# Nanobody edits against a Microbacteriaceae DUF559 domain-containing protein

Target sequence: MLLDGRAESRPESQVRVALVLAGITGLEANVEIRDEAGAFLGRVDLCIARARVVIEYHGDYHRSEPGQWRRDVARARRLRAAGWIVIDLTGDDLADLASVVAQVRSALHH

Starting nanobody, numbered sequentially like the target: DVQLVESGGGLVQPGGSLRLSCAASESIFSSWILAWYRQGPGEQRELVAVILAGNKTLYADSVKGRFTISRDNAKNMVYLLMSNLRPEDTAVYYCNRFEGYPWGQGTQVTVSS

Structure prediction before any mutation:
């Protein structure tokens, strides 16, 4: 039983609910992505492995430690270089979850 | 674990309304994501309505505008108000935490045409 209320209220959970409601299948959370040789590329919030789609939520960088955005950019570059489609979301995207669903559907058809 | 018992189903004509209730065996917390699912004959269970922490609600496109999920934490109750019912809404309806387990017996809703 989940007793940690913060885990259920996290932005990733809201995105996951919206995608499941939209009928999107194959969604996995908190997944390590590796290349064909087994080299670690990154741990991502959500992915749909069959379509090589990653969905990442980025918090408020103004309150983040220095260098966080550089690490996020570097991770996204590694993933894209390995053939993954990376959808980067921010707090503004949580205000319009229908748009998030549309972005994911578009990526699944790409 | 918390047991959730669904009730309020029945036979209704197209265009009719029903209110489903879900009683929890112990306290539910405002931070929980609570949901209604349904399963039609020969189909997999599908998510239809969700109430998030902070009482934001989300709905499947097929029921948006017709169904309303709500919760009363003081009474340990979750509700689904269904209006303008259609034959395709016929299913066993289940209440649970989002991605929770175990499942209750559900409550049958039948919309005759």

All structures, and every judgment that an edit strengthens, weakens or preserves binding, come from computation rather than measurement.

## CDR2 and its surroundings

The first mutant combines N55→G, K56→R and G100→A, and is predicted to bind more strongly than the starting sequence. In CDR2, K56 hydrogen-bonds to the backbone of target L94. R56 keeps that bond and also rests against target L97, plausibly through its longer reach. Positions 55 and 100 make no lasting contact before or after, and binder I33 stops packing against target E8. All three edits carry forward as the parent sequence.

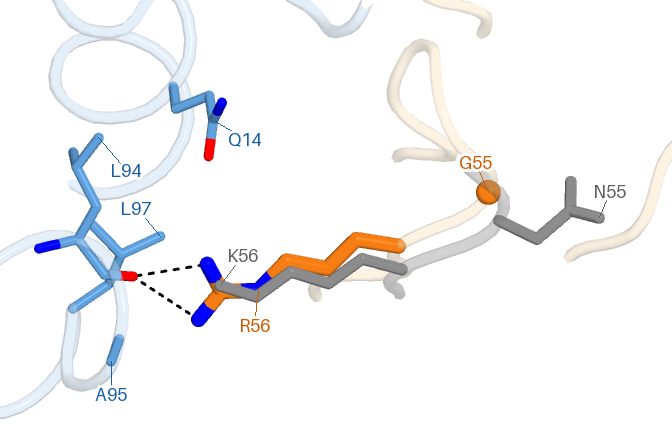
K56→R and N55→G near target Q14, L94 and L97, with old side chains in gray, new ones in orange and target residues in blue. These views use one predicted model apiece and draw its polar contacts as dashes; the text goes by what most predictions agree on, which may be fewer bonds.

S30→K, V50→I and A53→F together greatly impair predicted binding, and the mutant cannot be placed reliably on the target. In the parent sequence, S30 is uninvolved, V50 meets target V17 and L21, and A53 nestles against target E8 and S9, with a backbone hydrogen bond to S9. Larger side chains may crowd these last two sites.

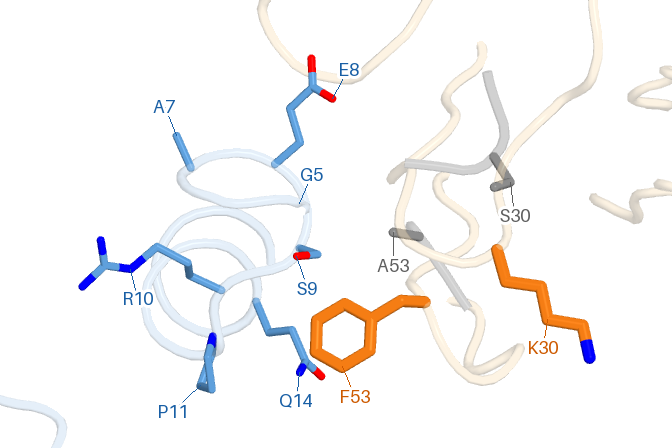
A53→F and S30→K near target G5, E8, S9 and Q14.

With L52→F, R56→Y and F98→L, predicted binding falls far below that of the parent sequence, and no dependable complex emerges. L52 normally lies against target Q14 and V17, while F98 in CDR3 covers target R16, V17 and V20. Rigid rings may fit poorly at 52 and 56, and leucine offers less surface than F98.

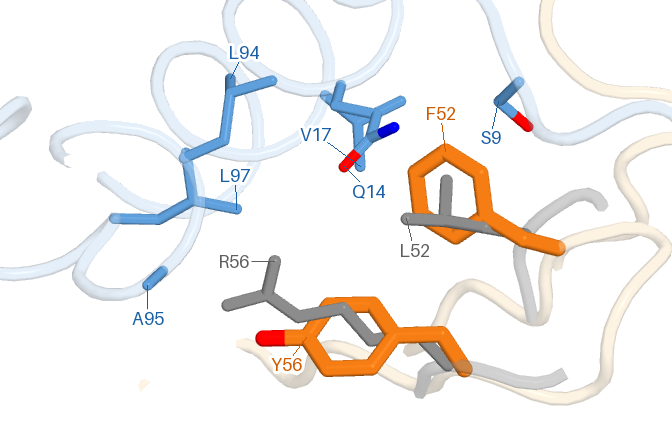
R56→Y and L52→F near target Q14, V17, L94 and L97, overlaid on the parent pose.

## Contacts around target R16, V17 and L21

For Y59→W, F98→S and E99→Q, the prediction is a large drop in binding, with no trustworthy pose. Binder Y59 only grazes target L21, so the CDR3 edits are the likelier cause. Serine removes the ring that covers the target helix, and neutral glutamine cannot reproduce the salt bridge from E99 to target R16.

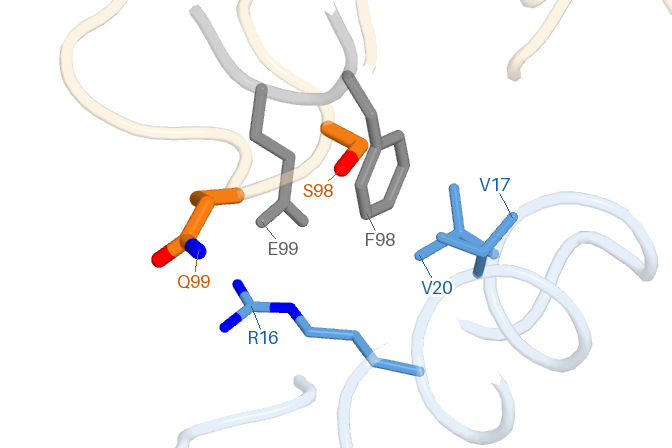
E99→Q and F98→S beside target R16, V17 and V20.

The V50→G, L58→V and Y59→G mutant is predicted to bind far more weakly than the parent sequence, and its placement is uncertain. V50 and L58 together cover the hydrophobic target residues V17, L21 and L97. Trimming them probably leaves gaps, and the glycines may also loosen the nanobody's own strands.

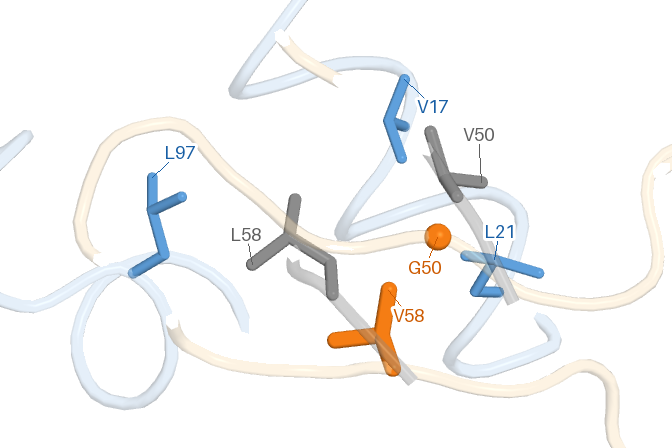
L58→V and V50→G beside target V17, L21 and L97.

## CDR1, CDR2 and the region around target E8 and S9

S30→T, I33→H and Y59→F leave predicted binding about the same. Where I33 lies against target S9, H33 contacts target E8 and hydrogen-bonds to both E8 and S13. The nanobody repositions, and its R97 gains a salt bridge to E8 while A53 loses its hold on S9, so gains and losses may cancel. T30 remains uninvolved, and F59 grazes target L21 as tyrosine does. The edits are not retained.

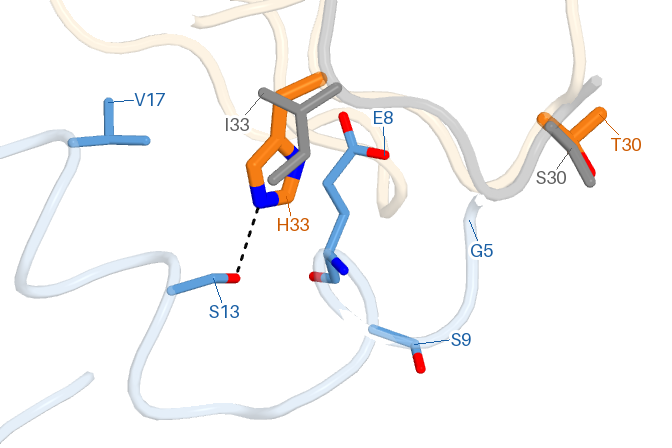
I33→H and S30→T near target E8, S9, S13 and V17.

With A53→S, G55→D and R56→K, predicted binding is down relative to the parent sequence. S53 only brushes target S9, giving up alanine's packing and backbone hydrogen bond, and D55 makes no lasting contact. K56 still bonds to target L94 but loses L97, consistent with arginine suiting this site better. New contacts from binder I33 to target V17 and from binder L58 to target L21 apparently do not compensate.

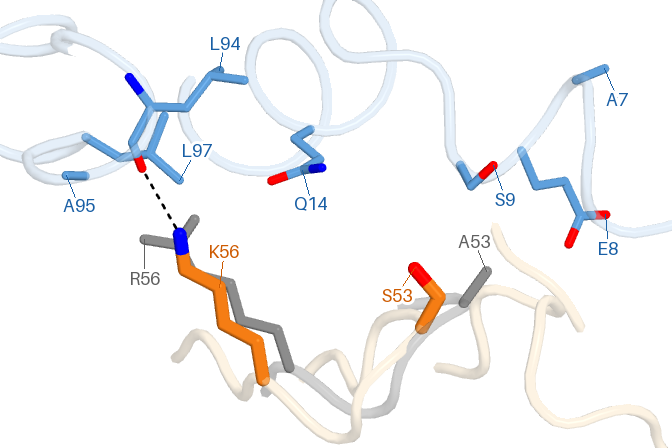
R56→K and A53→S near target E8, S9, L94 and L97.

For S30→R, I33→F and L52→Y, the computed result is much weaker binding, with no reliable arrangement of the two chains. Aromatic rings replace the aliphatic side chains that meet target S9, Q14 and V17. Histidine is accommodated at 33, so a ring alone is not the obstacle there, but phenylalanine is larger and cannot form its side-chain hydrogen bonds.

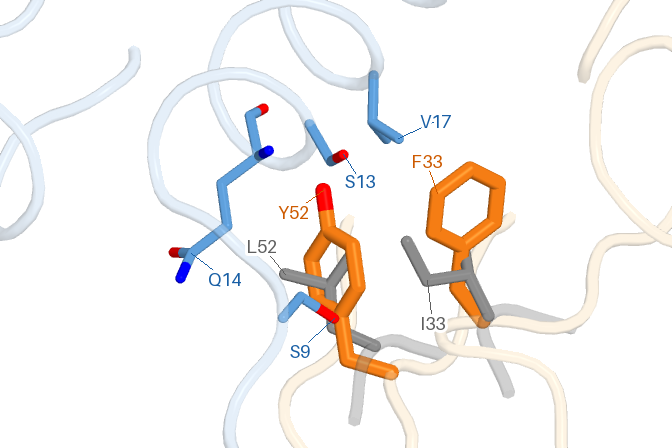
I33→F and L52→Y near target S9, S13, Q14 and V17, overlaid on the parent pose.

## The hydrophobic center and its polar edges

The S30→Y, V50→F and F98→I mutant is expected to bind far less strongly than the parent sequence and yields no credible pose. It adds bulk at 50 and removes it at 98, both of which contact target V17. All the new central side chains are hydrophobic, which suggests that shape matters as well.

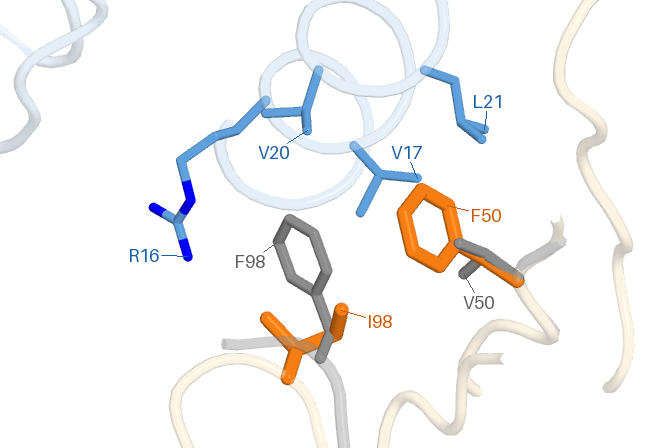
F98→I and V50→F beside target R16, V17, V20 and L21, overlaid on the parent pose.

L52→G, Y59→L and F98→L sharply impair predicted binding, leaving the complex unresolved. Glycine removes the side chain that meets target Q14 and V17, and leucine again replaces the broad ring at 98. Lost coverage of the helix is a plausible cause, although the edits cannot be separated.

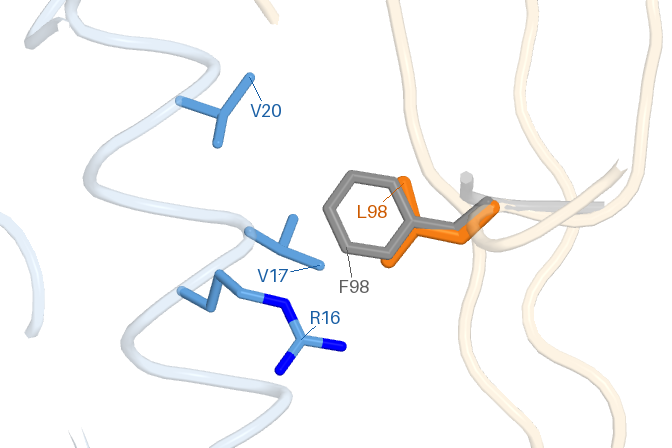
F98→L beside target R16, V17 and V20, overlaid on the parent pose.

With A53→G, R56→Q and F98→S, predicted binding is far below the parent level, and the pose is unreliable. Each edit shrinks a contacting side chain: A53 at target E8 and S9, R56 at target L94 and L97, and F98 over the helix between them. The combined loss of surface may be too great.

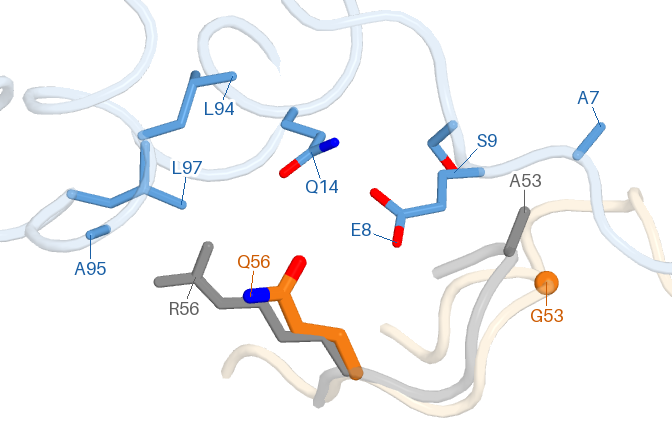
R56→Q and A53→G near target E8, S9, L94 and L97, overlaid on the parent pose.

For A53→S, R56→T and E99→D, the prediction is a steep decline in binding, without a well-defined complex even though F98 is intact. Threonine is probably too short to reach target L94 and L97. Aspartate keeps the charge of E99 but is one carbon shorter, which may strain the salt bridge to target R16.

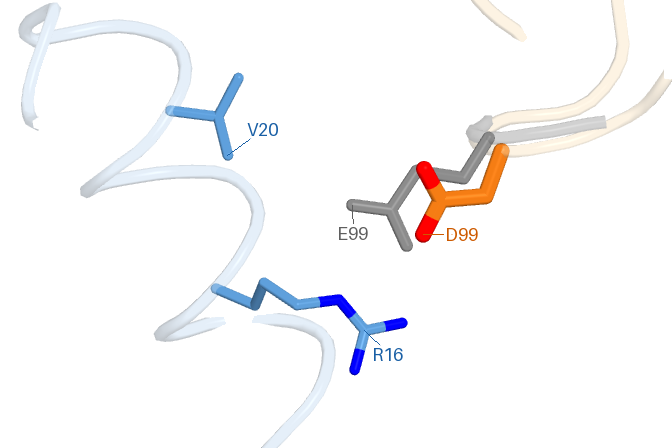
E99→D near target R16 and V20, overlaid on the parent pose.

## Position 29 and the neighboring loops

The F29→S, G55→N and A100→G mutant is predicted to bind about as strongly as the parent sequence. None of these positions contacts the target steadily, before or after. The nanobody settles differently, with I33 engaging target E8 and V17 while A53 loses its hydrogen bond to target S9. Restoring the original residues at 55 and 100 costs little here, which points to R56 as the source of the first mutant's gain. The parent sequence stays unchanged.

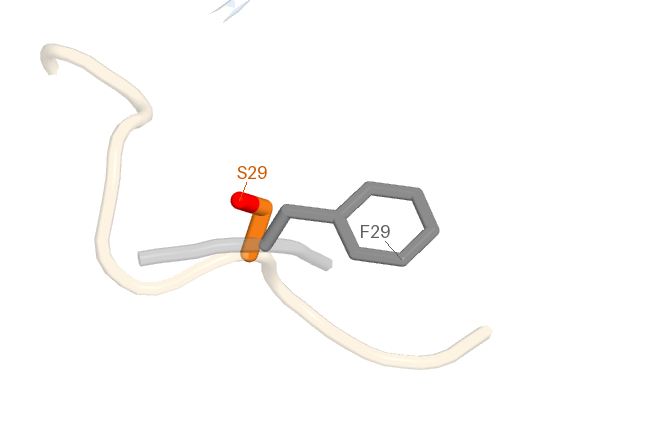
F29→S, with no target residue close enough to be drawn.

F29→S, L52→M and A53→S together improve predicted binding. M52 keeps leucine's contacts with target Q14 and V17 and extends to S13, perhaps because its flexible, unbranched chain follows the helix surface. S29 stays off the target, and S53 touches E8 and S9 more lightly than alanine does. M52 is therefore the likeliest contributor, though it is never tested alone. This mutant becomes the parent sequence.

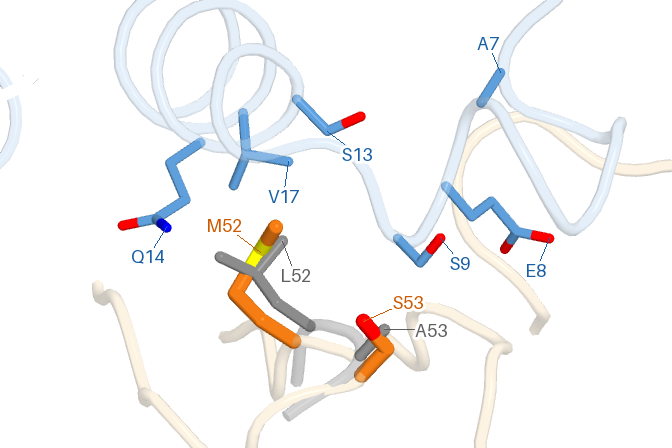
L52→M and A53→S near target E8, S9, S13, Q14 and V17.

## CDR3 and the charged target residues

With S31→D, R56→N and F98→E, predicted binding drops far below that of the new parent sequence, and no convincing pose remains. S31 skims target G5, E8 and S9, so aspartate may be repelled by E8. Asparagine likely falls short of target L94, L97 and Q14, the last of which R56 now also hydrogen-bonds. Glutamate at 98 could pair with target R16 but would put a charge against hydrophobic V17 and V20.

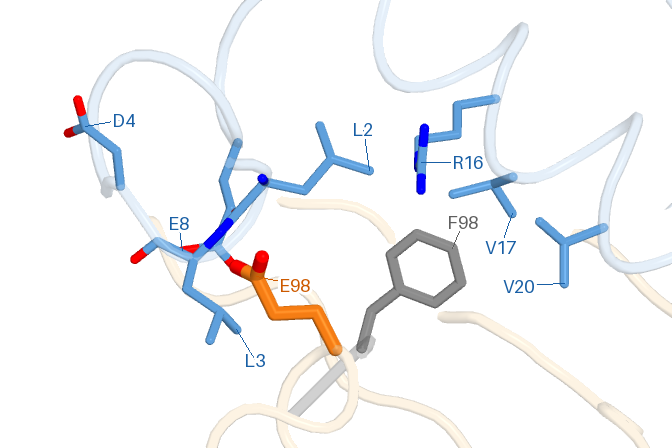
F98→E near target E8, R16, V17 and V20, overlaid on the parent pose.

For S53→Y, Y59→V and R97→N, the computed outcome is much weaker binding, with the nanobody's position in doubt. Asparagine cannot maintain the salt bridge from binder R97 to target E8. Tyrosine may also crowd target E8 and S9, while the edit at 59 alters only a marginal contact with target L21.

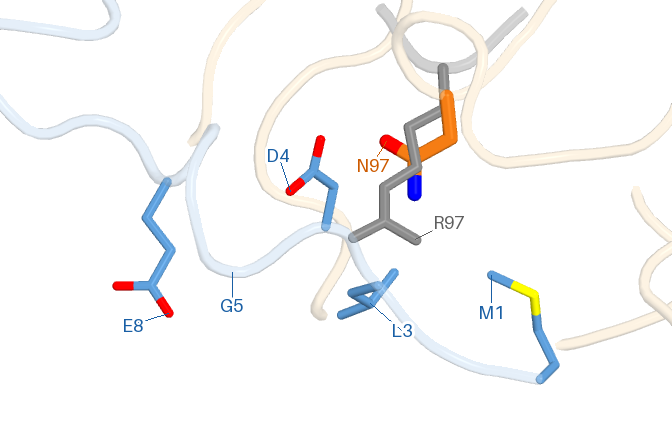
R97→N near target L3, D4, G5 and E8.

## The resulting design

The best design carries F29→S, L52→M, A53→S, N55→G, K56→R and G100→A. It is predicted to bind far better than the starting nanobody, with moderate confidence in the modelled interface.

Final sequence: DVQLVESGGGLVQPGGSLRLSCAASESISSSWILAWYRQGPGEQRELVAVIMSGGRTLYADSVKGRFTISRDNAKNMVYLLMSNLRPEDTAVYYCNRFEAYPWGQGTQVTVSS

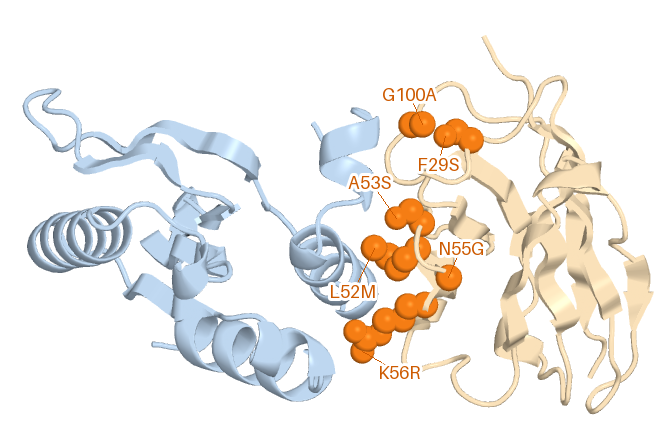
The final complex, with the target in pale blue, the binder in pale orange and side chains that differ from the start as orange spheres.

## What the target wants from a binder

The predictions favor close hydrophobic coverage of target V17, V20, L21 and L97. On the binder, this comes from framework L47, a compact V50, a flexible M52, L58 and an aromatic F98. Every mutant that replaces V50 or F98 fares far worse, although each carries other edits too.

Around this center, the predictions favor long charged side chains: binder R97 against target E8, E99 against target R16, and R56 reaching target Q14, L97 and the L94 backbone. Binder I33 contacts target E8 and V17, and histidine appears tolerable in its place. Position 53 suits a small residue such as alanine or serine, while 29, 55 and 100 make no steady contact and appear more permissive.

The edits to avoid, as inferred from these combined mutants, are aromatic rings at 50, 52 or 53, glycine in place of a packing side chain, loss of the ring at 98, and shorter or neutral replacements at 56, 97 and 99.